How does a small helical protein grip a site where greasy and aromatic side chains lie beside a charged glutamate and arginine? That is the problem posed by this surface of a glycerophosphodiester phosphodiesterase from Micrococcales. Every structure and binding change described here is a computational prediction, not an observation.

Target sequence: MSPRHAYFDNGGKPVALAHRGFSREGLENSMKAFQAAVDLGFRYLETDAHGSRDGVAVALHDATLDRTTDATGAVSDHDWATVRRARIGGVEPVPKLEDVLGTWPDVKVNIDVKESSGIEPVASVIERTKAHDRVCVGSFSAARRRATLKLLSKPVATPAAEREAIAWWLGTWVGADPEKTIGDVDALQIPWRNGPVPFILRRHVEAAHRAGREVHIWTVNRRDHMQHLLDIGVDGLVSDRADILKDVLVSRGQW

Starting minibinder sequence: MTEKELLELLKEKVEKAFKKLKKMSEDESEEELRIFAAEVAKALIEAVLEYEKFEKRKKGLDSD

A model of the two together, with the target as the first chain:
Amino acid sequence: MSPRHAYFDNGGKPVALAHRGFSREGLENSMKAFQAAVDLGFRYLETDAHGSRDGVAVALHDATLDRTTDATGAVSDHDWATVRRARIGGVEPVPKLEDVLGTWPDVKVNIDVKESSGIEPVASVIERTKAHDRVCVGSFSAARRRATLKLLSKPVATPAAEREAIAWWLGTWVGADPEKTIGDVDALQIPWRNGPVPFILRRHVEAAHRAGREVHIWTVNRRDHMQHLLDIGVDGLVSDRADILKDVLVSRGQW
Amino acid sequence: MTEKELLELLKEKVEKAFKKLKKMSEDESEEELRIFAAEVAKALIEAVLEYEKFEKRKKGLDSD
Repeated sequence: MSPRHAYFDNGGKPVALAHRGFSREGLENSMKAFQAAVDLGFRYLETDAHGSRDGVAVALHDATLDRTTDATGAVSDHDWATVRRARIGGVEPVPKLEDVLGTWPDVKVNIDVKESSGIEPVASVIERTKAHDRVCVGSFSAARRRATLKLLSKPVATPAAEREAIAWWLGTWVGADPEKTIGDVDALQIPWRNGPVPFILRRHVEAAHRAGREVHIWTVNRRDHMQHLLDIGVDGLVSDRADILKDVLVSRGQW
Repeated sequence: MTEKELLELLKEKVEKAFKKLKKMSEDESEEELRIFAAEVAKALIEAVLEYEKFEKRKKGLDSD
């Protein structure tokens, strides 16, 4: 059976995504963290993107450099020449998204467009790297996601935006038609729970599958949570603990 | 309560949640939306758990 998009083609195995790469040293979204995940054999990376003032797409989660680097201020307020001087954890450069997509051309990448500054730069990078068949492009905002997709010459995989996912989830409690909430979106990339309160039960996974959509859960870092979610049939897991996630999948014969 | 009554209660709670979601600003943060979703999830799950507890007592299978 063909997947909705080549991005999801993983030989019938769960999609394992390395959240901002893999680092036990706090070097999220660095080339070192991405390389570490690839070295473990991960076929999927997850990253976040912003645009510099002069339109360069960079891999970084926050809108500002303050939390993860030795620099301060908004990415969108600085030209790339300035952003490239920042050091994640004081040691690793902030990567260009183009380098992430270009260094590992066989690796699939989930890209979260974090703000409007990223729309044109992310689309431009995907066009230049011809990565359409191996990227999933999402955003918290449906409008931002659509604006990004509109600039692309070919379809990419795309997940529901936050409000769309909540609307879909609400509808599943009462058997509503999923087409009315998520339309042609390929995947639901959602948290499993908030504290002791689960959002996603087996019934929700089954509802998504009846509609031909994938369910990817983030961010899952405990072995027992990974086992449970895979047992209820989720299609993918996003983890800070790529090492644990790999071990779980190997033990299940699903790597 | 009956299974039909549970379904009507869930529909009512879902409709209220949809109305609130529509009123929330497009600028609402990820955190605020997550808190909203968690509160709704808790209410829906509690309704289901109360129904299940009632069914167990009706059948003499109360394990609480």

The binder has 64 residues, and every residue below numbered above 100 belongs to the target. Each round makes substitutions in the best binder so far, the incumbent, and is compared with it.

Q: Round 1 combines p.Lys11Tyr, p.Lys22Trp, p.Glu30Phe and p.Arg34Phe. Binder Lys11 contacts target Val174, Lys22 grazes Arg163, Glu30 meets Phe140, and Arg34 rests against Trp218. Is the binder predicted to become less sticky?

A: Yes, far less sticky, so the starting design stays. The variant cannot be placed reliably on the target, leaving no contacts to show which new ring is unwelcome.

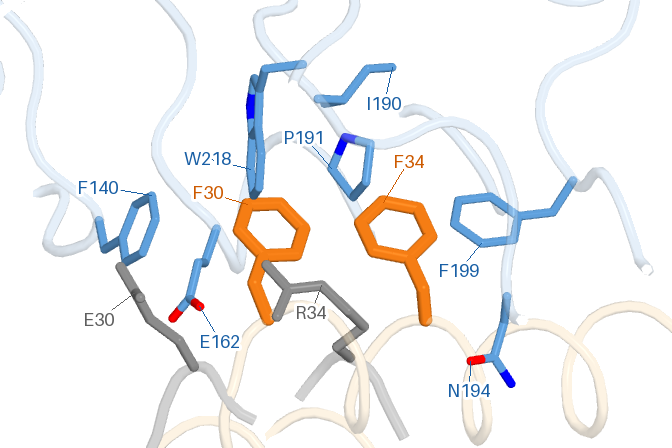
Binder p.Arg34Phe and p.Glu30Phe near target Phe140, Glu162 and Trp218, with old side chains gray, new ones orange and target residues blue. These views use one predicted model apiece and draw its polar contacts as dashes; some don't hold up in repeat predictions, and the text doesn't count them.

Q: Round 2 tries p.Ala17Ser, p.Lys22Leu and p.Val48Leu. Ala17 lies against target Leu170, while Lys22 and Val48 skim Arg163 and Trp173 respectively. Would you expect these to destabilise the complex?

A: Yes, it is likely destabilised, and the incumbent stands. The old contacts persist, Leu48 also brushes Arg203, and binder Phe36 reaches Ile166. A polar hydroxyl against greasy Leu170 may be costly, but the contacts do not settle the cause.

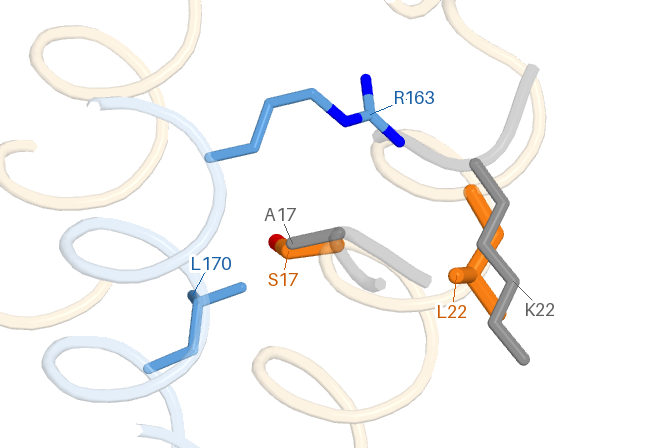
Binder p.Ala17Ser and p.Lys22Leu with target Leu170 and Arg163.

Q: Round 3 pairs p.Leu21Phe with p.Arg34Tyr. Leu21, in the first helix, touches target Ile166 and Ala167 and hydrogen-bonds through its backbone to Arg163. Arg34, in the second, meets Trp218. Which direction does predicted affinity move?

A: Sharply downward, and the pair is dropped. No dependable binding arrangement emerges, so neither substitution can be blamed individually.

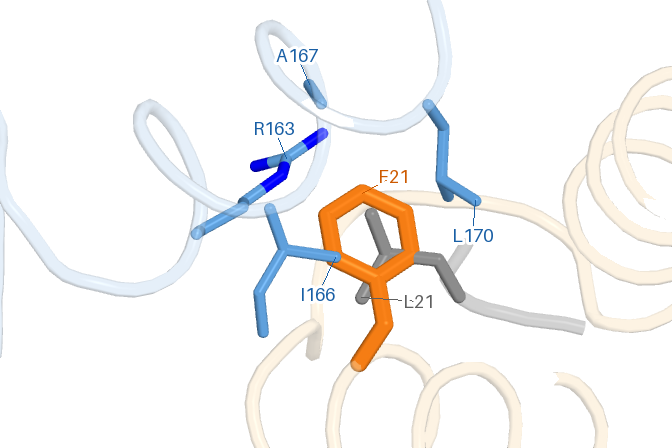
Binder p.Leu21Phe among target Arg163, Ile166, Ala167 and Leu170.

Q: Round 4 makes p.Leu21Ile, p.Glu28Ala, p.Glu30Ala and p.Ala38Phe. Leu21 engages target Arg163, Ile166 and Ala167; Glu30 and, faintly, loop residue Glu28 touch Phe140; Ala38 meets Asn194 and Phe199. With only these differences, would modelled binding remain the same?

A: No, it would decrease greatly, and the starting design remains. The bound position is uncertain, though a ring in place of alanine's methyl could crowd the target loop.

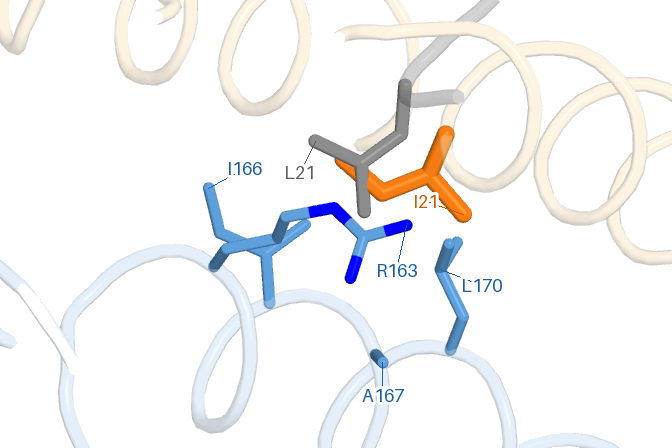
Binder p.Leu21Ile beside target Arg163, Ile166 and Ala167.

Q: Round 5 brings p.Lys11Arg, p.Lys23Glu, p.Arg34Tyr and p.Ala37Val. Lys11 touches target Val174, Arg34 meets Trp218, Ala37 meets Phe199, and Lys23 has no lasting partner. Does the modelled binder become less sticky?

A: No, it becomes far stickier, and all four enter the new incumbent. Tyr34 hydrogen-bonds to Glu162 and nestles against it, Ile166, Pro191 and Phe199. Val37 adds Ile166 and Trp169, Arg11 keeps Val174, and Glu23 stays unengaged. Nearby, Glu30 gains Trp218, Ala38 trades Phe199 for Val197, and Ile45 loses Pro198.

Tyrosine and valine plausibly fill hydrophobic space while the hydroxyl satisfies a carboxylate. Yet Tyr34 also appears in round 3, so the credit belongs to the combination.

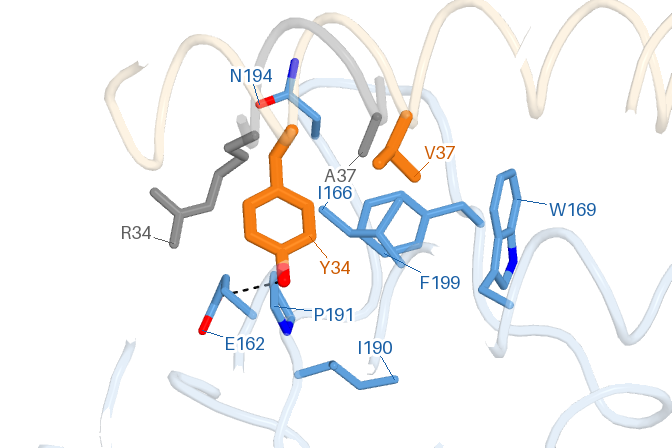
Binder p.Arg34Tyr and p.Ala37Val with target Glu162, Ile166, Trp169, Pro191 and Phe199.

Q: Round 6 tests p.Ile35Val, p.Val37Glu and p.Ala38Phe. Ile35 grazes target Asn194, Val37 sits among Ile166, Trp169 and Phe199, and Ala38 contacts Asn194 and Val197. Would you expect a less stable complex?

A: Yes, likely much less stable, so the incumbent stays. There is no trustworthy placement to inspect, but burying a carboxylate at 37 and adding bulk at 38 are both plausible penalties.

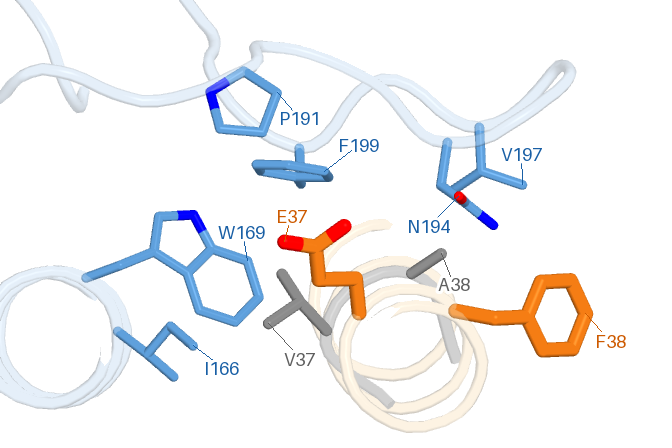
Binder p.Val37Glu and p.Ala38Phe, overlaid on the earlier pose, near target Trp169, Asn194 and Phe199.

Q: Round 7 joins p.Leu21Ile to p.Ala38Pro. Leu21 contacts target Arg163, Ile166 and Ala167, and Ala38 faces Asn194 and Val197. Which way does computed affinity go?

A: Steeply downward, and neither is kept. The docking is unresolved, but both may strain the binder's helices: proline lacks a backbone hydrogen-bond donor, and isoleucine branches close to the main chain.

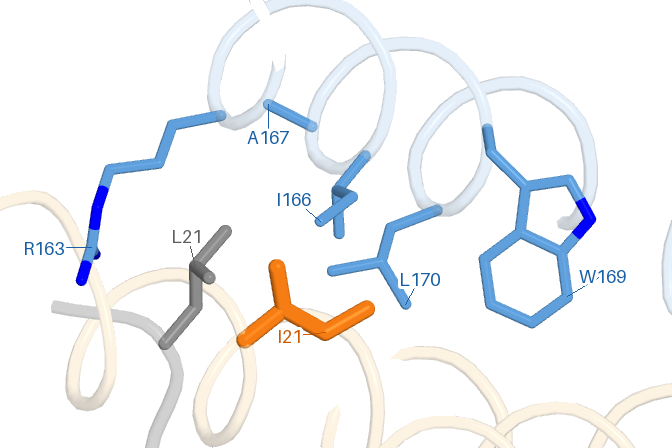
Binder p.Leu21Ile, superimposed on the earlier pose, with target Arg163, Ile166 and Leu170.

Q: Round 8 introduces p.Ser25Pro and p.Asp62Pro, both in loops. The Ser25 backbone hydrogen-bonds to target Arg163, while Asp62 makes no consistent contact. If nothing else changed, would predicted binding remain the same?

A: No, it would increase, and both prolines are carried forward. Pro25 keeps the hydrogen bond and Pro62 remains unengaged, so these contacts do not explain the gain. A stiffer loop is one possibility.

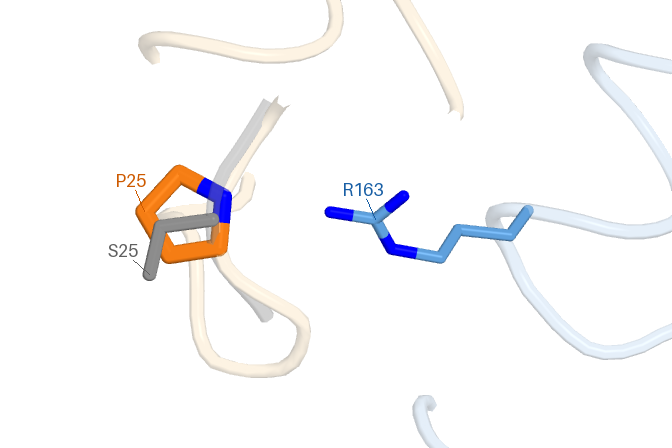
Binder p.Ser25Pro next to target Arg163.

Q: Round 9 makes p.Leu21Phe and p.Glu30Ser. Leu21 touches target Ile166 and bonds to Arg163; Glu30 meets Phe140 and Trp218, close to the like-charged Glu162. Is the binder expected to become less sticky?

A: No, about equally sticky, so the incumbent is retained. Phe21 keeps the backbone bond and spreads across Arg163, Ile166, Ala167 and Leu170. Ser30 hydrogen-bonds to Glu162, and binder Glu26 forms a salt bridge with Arg163. However, Ala17 loses Leu170, Met24 its bond to Arg163, and Leu33 its contact with Phe140. Gains and losses may cancel.

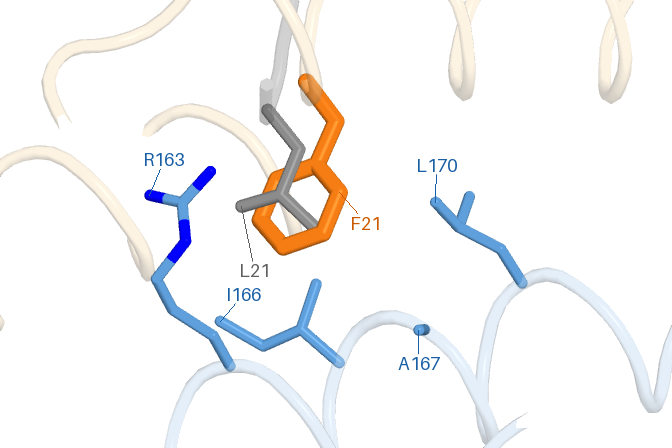
Binder p.Leu21Phe with target Arg163, Ile166, Ala167 and Leu170.

Q: Round 10 combines p.Phe18Lys, p.Pro25Lys, p.Glu28Asp and p.Tyr34Lys. Phe18 covers target Ala167 and Leu170, Pro25 bonds to Arg163, Glu28 skims Phe140 and Arg163, and Tyr34 engages Glu162, Ile166, Pro191 and Phe199. Would you expect destabilisation?

A: Yes, the complex is likely destabilised severely, and the set is discarded. Lys25 preserves the backbone bond, but Lys18 only brushes Leu170, Asp28 Phe140, and Lys34 Asn194. Glu30 also loses Trp218, and Leu33 loses Glu162. Flexible, charged lysines probably cannot replace the rings' broad nonpolar surfaces.

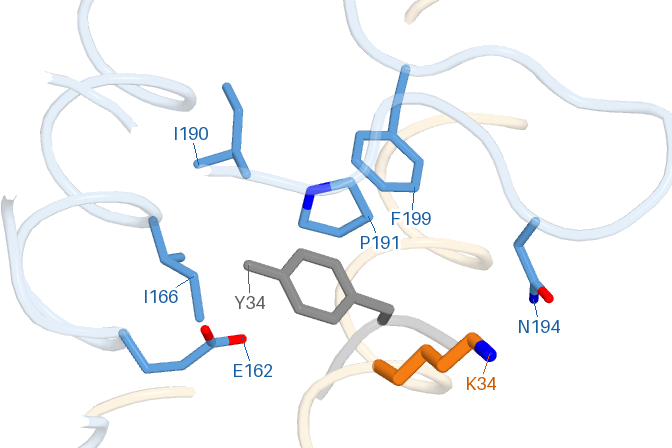
Binder p.Tyr34Lys with target Glu162, Pro191, Asn194 and Phe199.

Q: Round 11 tries p.Glu3Lys, p.Ala43Ile and p.Ile45Gln. Of these helical residues only Ile45 steadily contacts the target, at Trp173. Which direction does predicted affinity move?

A: Upward, and all three join the incumbent. Gln45 retains Trp173, adds Leu201 and hydrogen-bonds to the Pro198 backbone. Its amide may anchor this edge of the interface, although Lys3 and Ile43, still without target partners, could help indirectly.

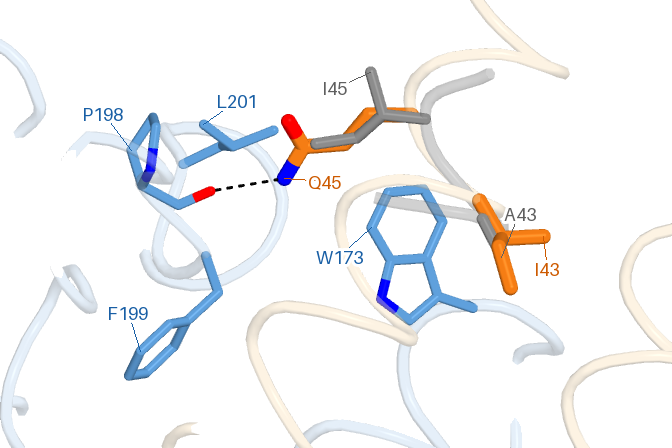
Binder p.Ile45Gln and p.Ala43Ile, shown with target Trp173, Pro198 and Leu201.

Q: Round 12 brings p.Met24Asp, p.Glu30Asp and p.Val37Trp. Met24's loop backbone bonds to target Arg163; Glu30 meets Phe140, Glu162 and Trp218; Val37 meets Ile166, Trp169 and Phe199. With these differences alone, would computed binding hold steady?

A: No, it would fall heavily, and the incumbent stands. No clear bound structure emerges, but tryptophan may overfill a space that accommodates alanine or valine.

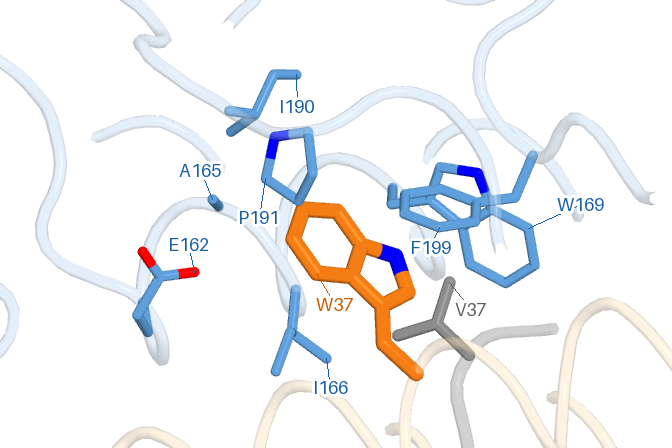
Binder p.Val37Trp amid target Ile166, Trp169 and Phe199.

Q: Round 13 pairs p.Ala38Leu with p.Val40Leu. Ala38 adjoins target Asn194 and Val197, and Val40 leans on Trp169. Is the binder predicted to lose stickiness?

A: Yes, a great deal, so both are dropped. The variant's position is uncertain. Since both substitutions stay hydrophobic, size or shape is the likelier problem.

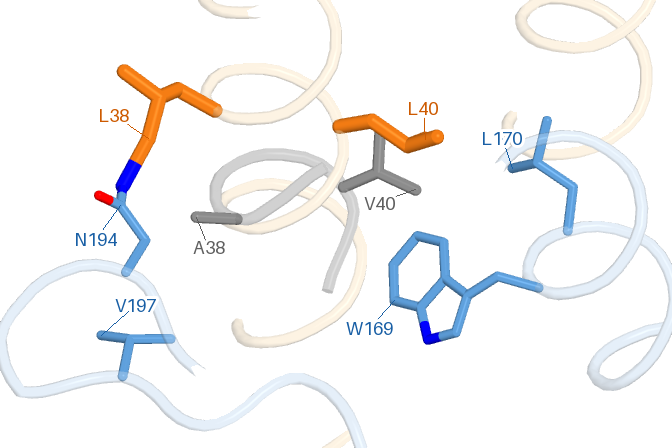
Binder p.Val40Leu and p.Ala38Leu near target Trp169, Asn194 and Val197.

Q: Round 14 makes p.Leu44Arg and p.Val48Gln, further along the second helix. Leu44 rests on target Trp173, while Val48 lightly touches Trp173 and Arg203. Would you expect these to destabilise the complex?

A: Yes, a large destabilisation is predicted, and neither is adopted. With no reliable geometry, one can only suspect that polar groups cover Trp173 poorly, or that Arg203 repels the added positive charge.

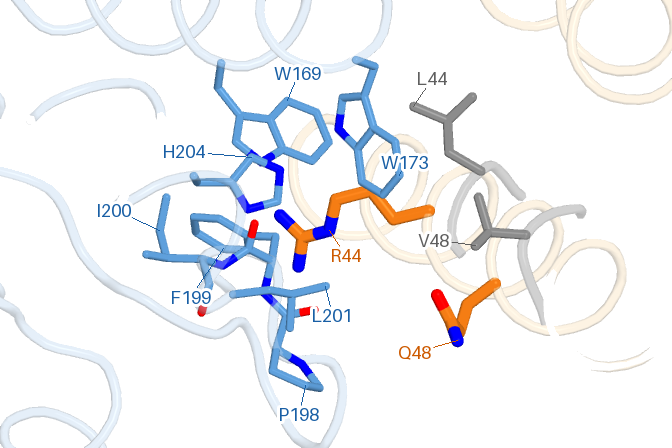
Binder p.Leu44Arg and p.Val48Gln, overlaid on the earlier pose, with target Trp169, Trp173 and Leu201.

Q: Round 15 tests p.Val14Tyr, p.Phe18Leu, p.Ile35Asp and p.Ala38His. Val14 contacts target Leu170 and Val174; Phe18 covers Ala167, Leu170 and Gly171; Ile35 grazes Asn194; Ala38 meets Asn194 and Val197. Which way does modelled affinity move?

A: Far downward, leaving the incumbent in place. Tyr14, His38 and Arg11 gain hydrogen bonds to the target backbone at Ala167, Asn194 and Val174 respectively. But Leu18 keeps only Ala167, Asp35 disengages, Ala17 loses Leu170, and Glu30 loses its packing with Phe140 and Glu162. The new contacts apparently cannot repay the disturbed fit.

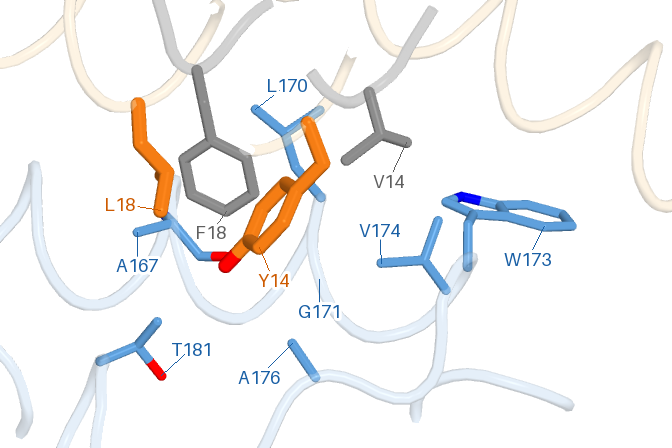
Binder p.Val14Tyr and p.Phe18Leu with target Ala167, Leu170, Gly171 and Val174.

Q: Round 16 introduces p.Leu33Lys and p.Ala38Lys. Leu33 lies among target Phe140, Glu162 and Ile166, and Ala38 beside Asn194 and Val197. If these were the only differences, would predicted binding remain the same?

A: No, it would decrease greatly, and the incumbent stays. No convincing placement is found. Stripping water from the lysines may cost more than any attraction to Glu162 returns.

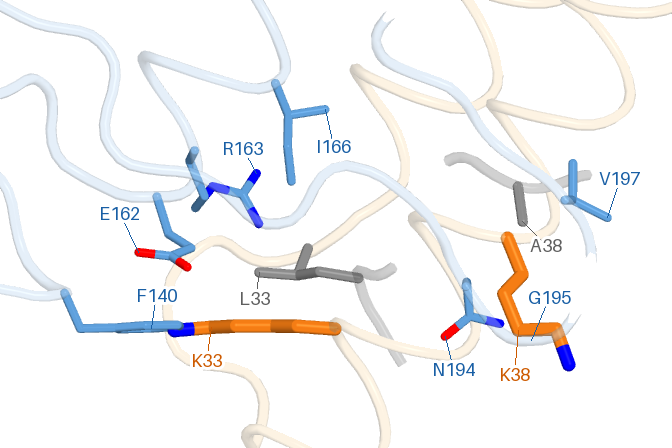
Binder p.Leu33Lys and p.Ala38Lys, superimposed on the earlier pose, near target Phe140, Glu162, Ile166 and Asn194.

The best design overall comes from round 11 and is predicted to bind far better than the start, through a confidently modelled interface. It carries p.Glu3Lys, p.Lys11Arg, p.Lys23Glu, p.Ser25Pro, p.Arg34Tyr, p.Ala37Val, p.Ala43Ile, p.Ile45Gln and p.Asp62Pro.

Final sequence: MTKKELLELLREKVEKAFKKLKEMPEDESEEELYIFVAEVAKILQEAVLEYEKFEKRKKGLPSD

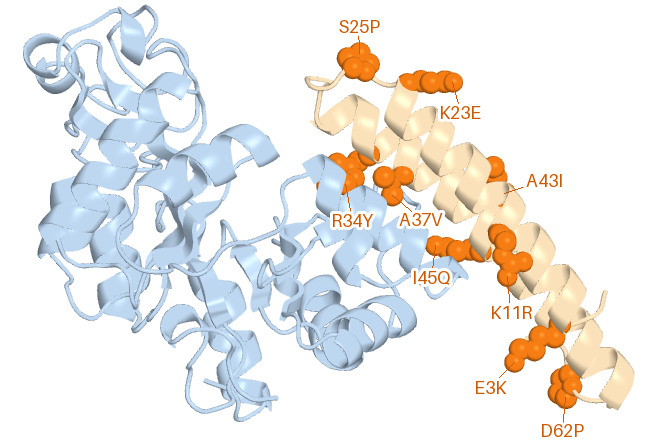
The whole final complex, with the target pale blue, the binder pale orange and side chains that differ from the start as orange spheres.

For this target, the predictions favor a closely fitted hydrophobic face with well-placed hydrogen bonds. On the binder's first helix, nonpolar Val14, Ala17, Phe18 and Leu21 cover the target helix from Ile166 to Val174, while the backbone at 21, 24 and 25 holds Arg163. On the second, Leu33, Val37, Val40, Ala41 and Leu44 meet the target's aromatic rings. The favored combinations add tyrosine at 34 to reach Glu162, glutamine at 45 to reach the Pro198 backbone, and loop prolines.

They disfavor charges at binder positions 18, 33, 37 and 44, lysine at 34, a large ring at 37, and replacing Ala38: every variant that does so fares far worse. Because substitutions always come in groups, these remain inferences, but they suggest keeping 38 small and valuing a snug fit over extra bulk or extra hydrogen bonds.